# Mutating an antibody Fv against an Hpt domain-containing protein

The target is an Hpt domain-containing protein from Alphaproteobacteria.

Target sequence: METKAKLRITIDKDLEDIVPGYLENREKDVILLPQAIRENNFDSLKMIGHRMKGSGAGYGFQQISDIGNSIEQAAAIQDLATIRDCLDQLIDYLGKIEVVYE

Starting Fv, with each chain numbered sequentially: VH: EVQLQESGPSLVKPSQTLSLTCSVTGDSFNELYMSWIRKFPGNKLEYMGYIFKSGLASYHPSLKSRISITRDTSKNQYYLQLNSVTTEDTATYYCASGGLDVWGAGTTVTVSS VL: DIVLTQSPATLSVTPGDSVSLSCRASQSINENLHWYQQKSHESPRLLIKYADELLSGIPSRFSGSGSGTDFTLSINSVETEDFGMYFCQQDLTELLTFGGGTKLEIK

Backbone model:
Amino acid sequence: METKAKLRITIDKDLEDIVPGYLENREKDVILLPQAIRENNFDSLKMIGHRMKGSGAGYGFQQISDIGNSIEQAAAIQDLATIRDCLDQLIDYLGKIEVVYE
Amino acid sequence: EVQLQESGPSLVKPSQTLSLTCSVTGDSFNELYMSWIRKFPGNKLEYMGYIFKSGLASYHPSLKSRISITRDTSKNQYYLQLNSVTTEDTATYYCASGGLDVWGAGTTVTVSS
Amino acid sequence: DIVLTQSPATLSVTPGDSVSLSCRASQSINENLHWYQQKSHESPRLLIKYADELLSGIPSRFSGSGSGTDFTLSINSVETEDFGMYFCQQDLTELLTFGGGTKLEIK
């Protein structure tokens, strides 16, 4: 039986006013990615991947940057199967993280 | 392990509001979103909508004018409100994890005069 | 809406029989098709995701196949605990839909 273990992310307290909005925008990406996949909109997929890649690590979410990089690379070669896998990884990651501010 | 349990009235009168609660117990609920599904008499299943961790919700278009899904993180609870019910809203109501792999036990609601 | 049509509506079998349940989508849904079992007085249980990926803990007598519009759930050598309802569900679109179900019952 698989369990979904919580993943604690410790973030500088100075960022506590910003991080919730950042994560909410990643939830909106979870809405946008299936739409872009369905439409074969590789330009949108590249753009979403690029902004995730460029932003995640700066807030302490390295895996968001890694997933974003994978989306961008897969969109460049029109590999929808890989993009769907990345979407599943993003959903799993956002669900299991618990942000703690110090 | 995570356990989900629906609660609320079993009988609601037409034109009133149906209010249900989904309580999460056991292990932490580590899902990005929680869904509500209902099963009509005759075994038809309908996906009603979902709510993200942030409180952002999305609804089935046919219900959008009368449905509300909310949550209270301090209580580990999620809520379904369905306004202006009719006998066609008689169903068993379920909450479920985002991947629909963990379901609550379901609560049967009858809408009748 | 994407309509999922399951057939047959009822399938009567003897334990030990092998069976196939059909789910047909009104348009291509790629591999975004999942199978659930619901026994009497129980909640639905996810058996197979993405057409052919068997969930951990589900007996190996269950299998799935198909892509696009035509999908099949197969049960090799039905056991008495397998009787109940089976539903397919698609999530290609944000408007998730379920099939009407197939009732697997003892002959």

Every structure and binding outcome here is a computational prediction, and none has been measured.

## Round 1: heavy-chain glutamate 31 to leucine and leucine 32 to isoleucine; light-chain threonine 93 to tyrosine

This variant shows greatly reduced predicted binding and cannot be placed reliably. Originally, Glu31 forms a salt bridge with target Lys4, Leu32 packs against target Glu27, Val30, Ile91 and Leu94, and Thr93 rests on target Arg38. With all three changed, none can be singled out, and the starting sequence remains the working design.

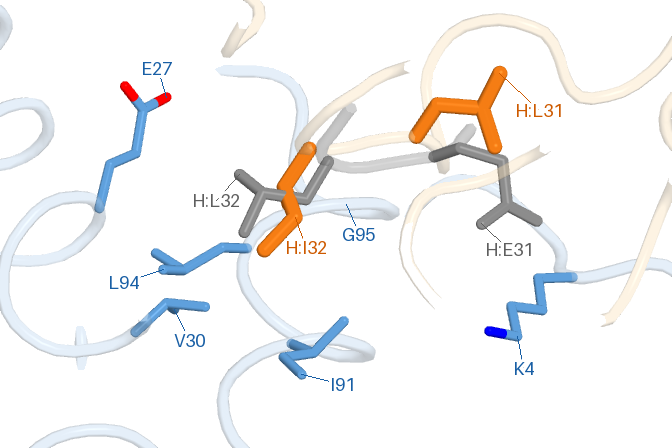
Heavy-chain glutamate 31 to leucine and leucine 32 to isoleucine near target Lys4, Val30 and Ile91, with old side chains gray, new ones orange and target residues blue. Here and below, any dashes link polar atoms that lie close in one sampled model; a bond that most other predictions lack is treated as absent in the text.

## Round 2: light-chain threonine 93 to glycine

Introducing glycine alone raises predicted affinity, and the mutation is kept. This CDR-L3 position now only grazes target Arg38, while heavy-chain Val102 gains packing on target Met1 and light-chain Tyr50 on target Asp88. Removing the side chain may let the Fv settle more closely elsewhere.

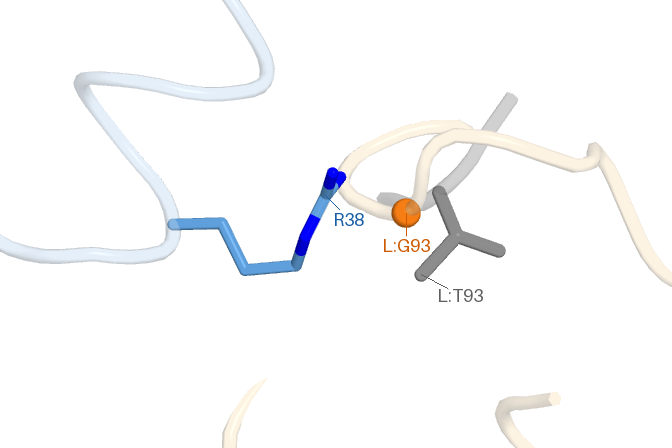
Light-chain threonine 93 to glycine beside target Arg38.

## Round 3: heavy-chain glutamate 31 to aspartate and aspartate 101 to isoleucine

The model expects binding to fall, so both mutations are discarded. Glu31 packs on target Lys4, whereas the shorter aspartate only brushes target Gly95. Position 101 trades one marginal contact for another. Lost reach toward Lys4 is a plausible cause, though not an isolated one.

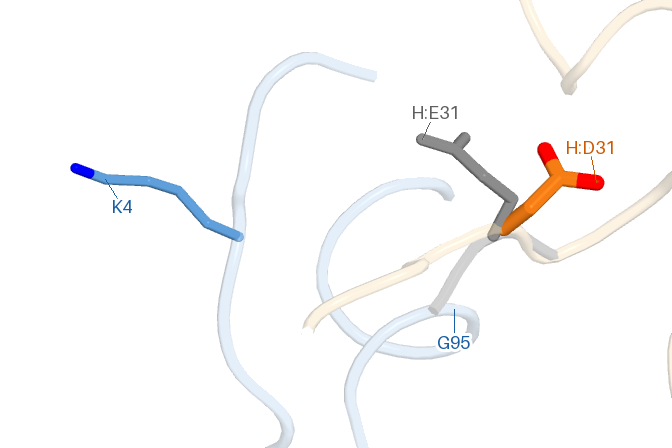
Heavy-chain glutamate 31 to aspartate near target Lys4 and Gly95.

## Round 4: heavy-chain leucine 32 to phenylalanine

Against this variant, the working design holds a large predicted advantage. Leucine in CDR-H1 fits the mostly hydrophobic patch around target Val30, Ile91 and Leu94, but phenylalanine yields no dependable complex. The site probably demands a particular shape as well as hydrophobicity.

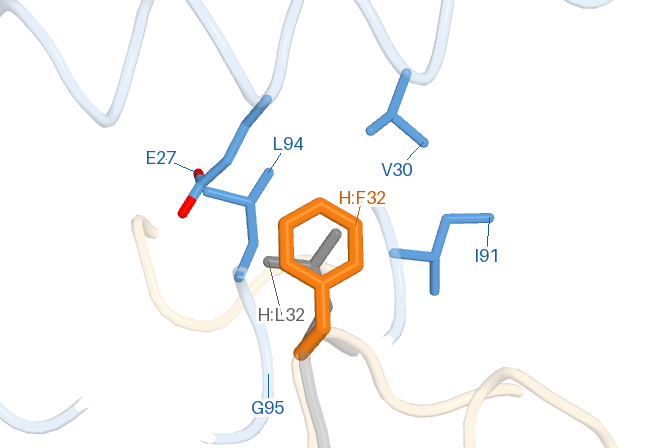
Heavy-chain leucine 32 to phenylalanine among target Val30, Ile91 and Leu94.

## Round 5: heavy-chain tyrosine 33 to leucine; light-chain asparagine 30 to phenylalanine

The double variant shows far weaker predicted binding and is dropped. Tyr33 only skims target Ile91, and Asn30 target Leu80. Such faint contacts do not explain why the model can no longer position the Fv with confidence.

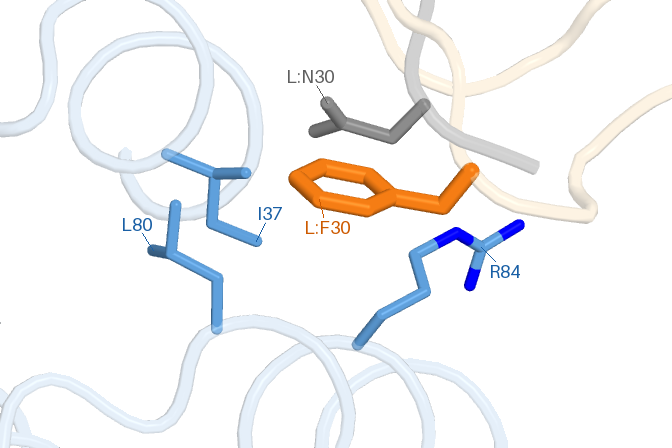
Light-chain asparagine 30 to phenylalanine near target Ile37, Leu80 and Arg84.

## Round 6: heavy-chain leucine 32 to aspartate

Introducing aspartate sharply lowers predicted affinity, again leaving no reliable binding mode. A carboxylate here would be costly to bury against target Val30, Ile91 and Leu94, and might repel target Glu27. Leucine stays.

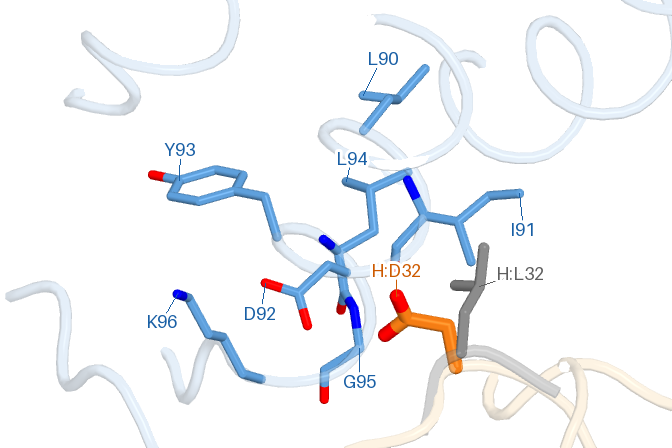
Heavy-chain leucine 32 to aspartate, overlaid on the earlier pose, near target Ile91, Leu94 and Gly95.

## Round 7: light-chain asparagine 30 to serine

For serine, the model expects binding to hold roughly steady. A glancing contact with target Leu80 becomes one with target Arg84, suggesting that either small polar residue suits this peripheral CDR-L1 position. The working design keeps asparagine.

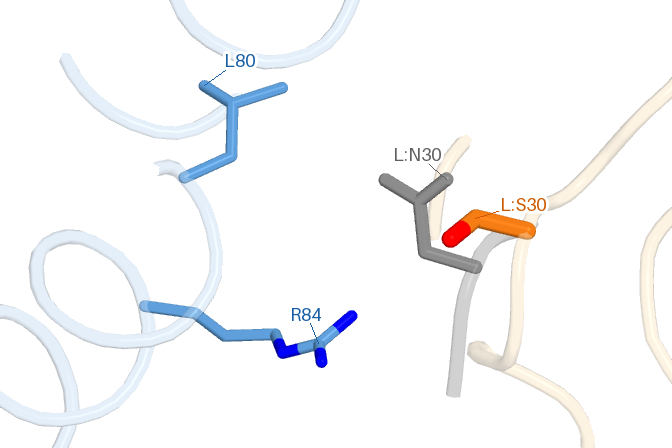
Light-chain asparagine 30 to serine near target Leu80 and Arg84.

## Round 8: light-chain leucine 92 to isoleucine

Variant and working design are about tied in predicted binding, and leucine is retained. Its backbone hydrogen bond to target Arg38 gives way to faint contacts with target Arg38 and Arg84, and heavy-chain Glu31 stops packing on target Lys4. Neither lost contact appears essential here.

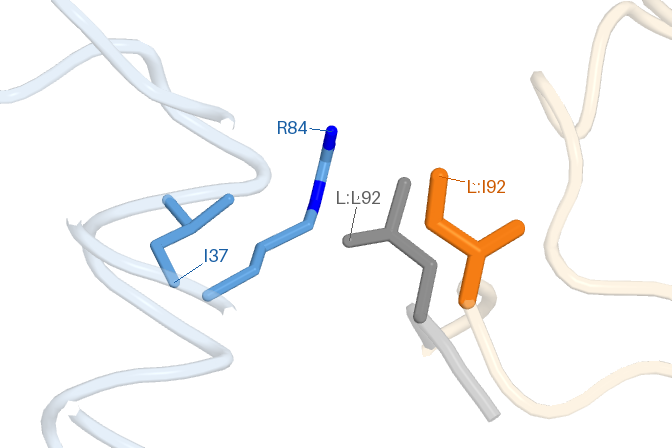
Light-chain leucine 92 to isoleucine near target Ile37 and Arg84.

## Round 9: heavy-chain tyrosine 50 to lysine and phenylalanine 52 to threonine

This CDR-H2 variant shows much poorer predicted binding, has no trustworthy placement and is set aside. Phe52 covers target Glu27, Val30 and Ile31, while Tyr50 just reaches target Ile31. Shrinking one aromatic residue and charging the other may both be unfavorable beside this largely nonpolar helix face.

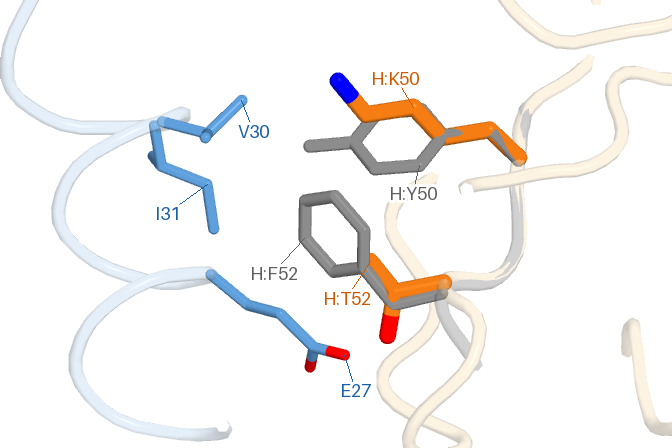
Heavy-chain tyrosine 50 to lysine and phenylalanine 52 to threonine, overlaid on the earlier pose, near target Glu27, Val30 and Ile31.

## Round 10: heavy-chain leucine 56 to isoleucine; light-chain asparagine 32 to phenylalanine

Introducing this pair raises predicted affinity, and both join the working design. Two marginal positions now pack: Ile56 on target Glu24, and Phe32 on target Ile37 and Arg84. An aromatic ring suits both isoleucine and arginine's long side chain, although either mutation could drive the gain. Light-chain Leu92 also gains target Pro34, while heavy-chain Phe52 loses target Val30.

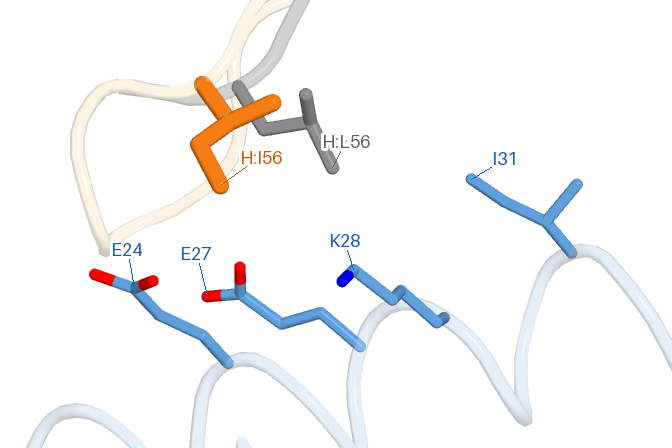
Heavy-chain leucine 56 to isoleucine near target Glu24, Glu27, Lys28 and Ile31.

## Round 11: heavy-chain glycine 99 to glutamine; light-chain glutamate 31 to aspartate and aspartate 91 to serine

The model expects binding to rise, and all three are carried forward. Where glycine made no stable contact, Gln99 in CDR-H3 hydrogen-bonds to target Asp88 and packs on target Ile91. Asp31 forms a salt bridge with target Arg84, which glutamate merely grazed. Light-chain position 91 has no persistent contact before or after. The new polar pairings probably help, but individual contributions are unresolved.

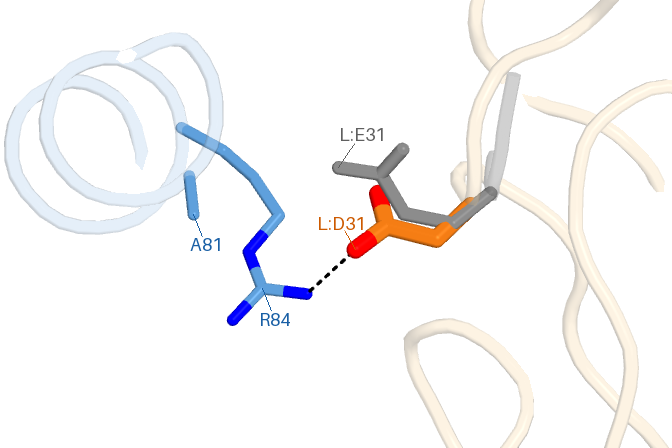
Light-chain glutamate 31 to aspartate near target Ala81 and Arg84.

## Round 12: light-chain tyrosine 50 to leucine and leucine 92 to threonine

The predicted advantage lies with the working design, which stands. Tyr50 packs on target Arg84 and Asp88 and hydrogen-bonds to the latter; leucine lacks the hydroxyl and scarcely reaches either. Thr92 hydrogen-bonds to target Arg38 and the Gln35 backbone but gives up packing on target Pro34 and Ile37. Further light-chain contacts with Arg38 apparently fail to offset these losses and reduced heavy-chain packing.

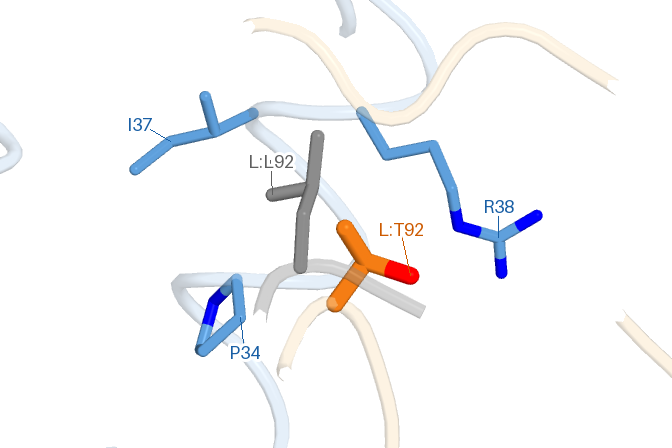
Light-chain leucine 92 to threonine near target Pro34, Ile37 and Arg38.

## Round 13: heavy-chain glutamine 99 to tyrosine; light-chain leucine 92 to glutamine and glycine 93 to tyrosine

The variant shows a steep drop in predicted binding and is rejected. Tyr99 still engages target Asp88 and Ile91, Gln92 hydrogen-bonds to the target's Pro34 backbone, and Tyr93 packs on target Arg38. However, position 92 loses packing on target Pro34 and Ile37, and heavy-chain Lys53 loses its hydrogen bond to the target's Gly95 backbone. The added bulk may shift the Fv.

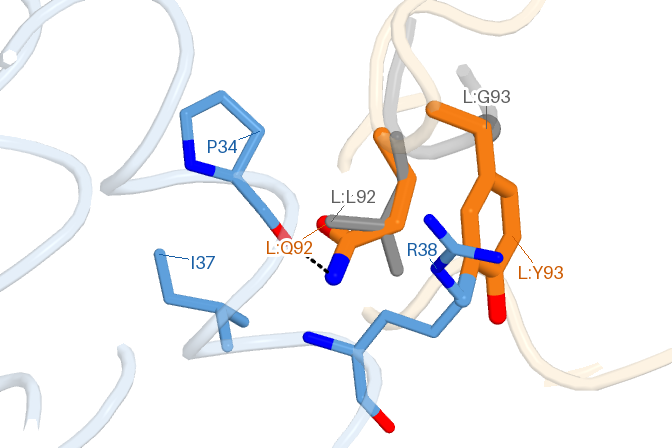
Light-chain leucine 92 to glutamine and glycine 93 to tyrosine near target Pro34, Ile37 and Arg38.

## Round 14: heavy-chain glutamine 99 to tyrosine; light-chain tyrosine 50 to glutamate

Introducing these mutations greatly lowers predicted affinity, so neither is kept. Glu50 forms a salt bridge with target Arg84, but light-chain Glu53 loses its own, and the new charge sits near target Asp85 and Asp88, where repulsion is likely. Tyr99 hydrogen-bonds to the target backbone at Asp88 and Asp92, while heavy-chain Lys53 again loses target Gly95. This recurrence casts suspicion on Tyr99, though it is never tested alone.

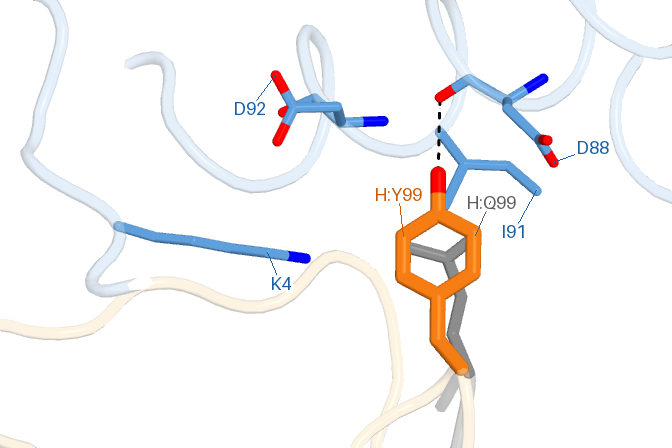
Heavy-chain glutamine 99 to tyrosine near target Asp88, Ile91 and Asp92.

## Round 15: heavy-chain phenylalanine 52 to lysine and lysine 53 to leucine

The model expects binding to fall steeply and finds no convincing complex, so both original residues stay. Phe52 packs on target Glu27 and Ile31, and Lys53 hydrogen-bonds to the target backbone at Leu94, Gly95 and Ile97. Lysine's ammonium group suits the carbonyls exposed at a helix end, which leucine's side chain cannot satisfy. Either loss could be decisive.

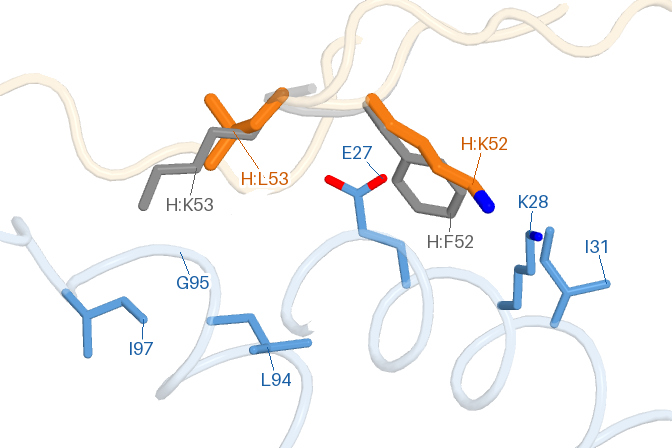
Heavy-chain phenylalanine 52 to lysine and lysine 53 to leucine, overlaid on the earlier pose, near target Ile31, Leu94, Gly95 and Ile97.

## Round 16: heavy-chain serine 28 to glutamine and tyrosine 33 to leucine

The predicted comparison is roughly a tie, leaving the working design unchanged. Gln28 packs on and hydrogen-bonds to target Lys6, which serine hardly reached, while Leu33 loses tyrosine's faint contact with target Ile91. Tolerance of Leu33 hints that light-chain Phe30 caused the decline in round 5, although the backgrounds differ.

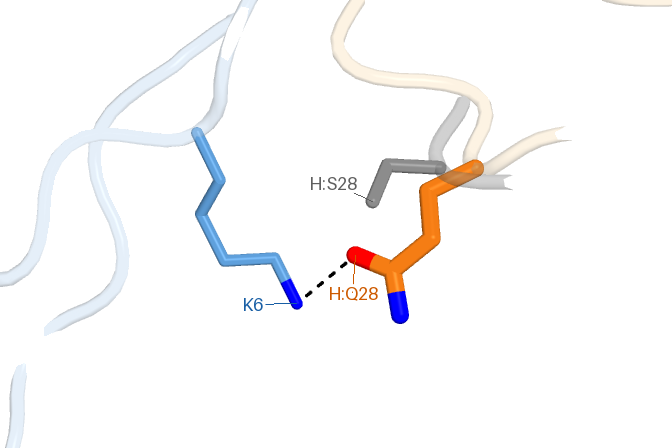
Heavy-chain serine 28 to glutamine beside target Lys6.

## The final design

The best design comes from round 11, with a confidently modelled interface and far better predicted binding than the start. It carries heavy-chain Ile56 and Gln99 and light-chain Asp31, Phe32, Ser91 and Gly93.

Final sequence: VH: EVQLQESGPSLVKPSQTLSLTCSVTGDSFNELYMSWIRKFPGNKLEYMGYIFKSGIASYHPSLKSRISITRDTSKNQYYLQLNSVTTEDTATYYCASGQLDVWGAGTTVTVSS VL: DIVLTQSPATLSVTPGDSVSLSCRASQSINDFLHWYQQKSHESPRLLIKYADELLSGIPSRFSGSGSGTDFTLSINSVETEDFGMYFCQQSLGELLTFGGGTKLEIK

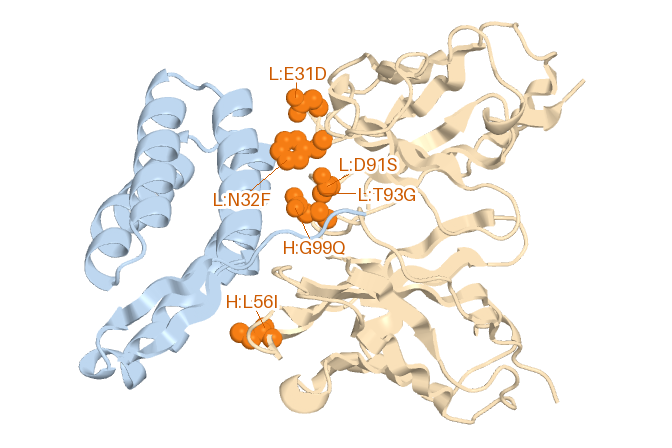
The final complex, with the target pale blue, the binder pale orange and side chains that differ from the start as orange spheres.

## What the target wants from a binder

In the heavy chain, the predictions favor leucine at 32 against target Val30, Ile91 and Leu94, an aromatic residue at 52 over target Ile31, and lysine at 53 for the target backbone around Gly95. Gln99 supplies a neutral hydrogen-bond partner for target Asp88.

In the light chain, they favor surrounding target Arg84 with aspartate at 31, phenylalanine at 32 and tyrosine at 50, whose hydroxyl also reaches target Asp88. Position 92 suits an aliphatic residue near target Ile37, and 93 suits glycine. Many of these preferences rest on combined mutations.

The predictions argue against a ring or negative charge at heavy-chain 32 and, less certainly, against tyrosine at heavy-chain 99 or light-chain 93 and an acid at light-chain 50. They favor preserving the existing fit over adding contacts at its expense.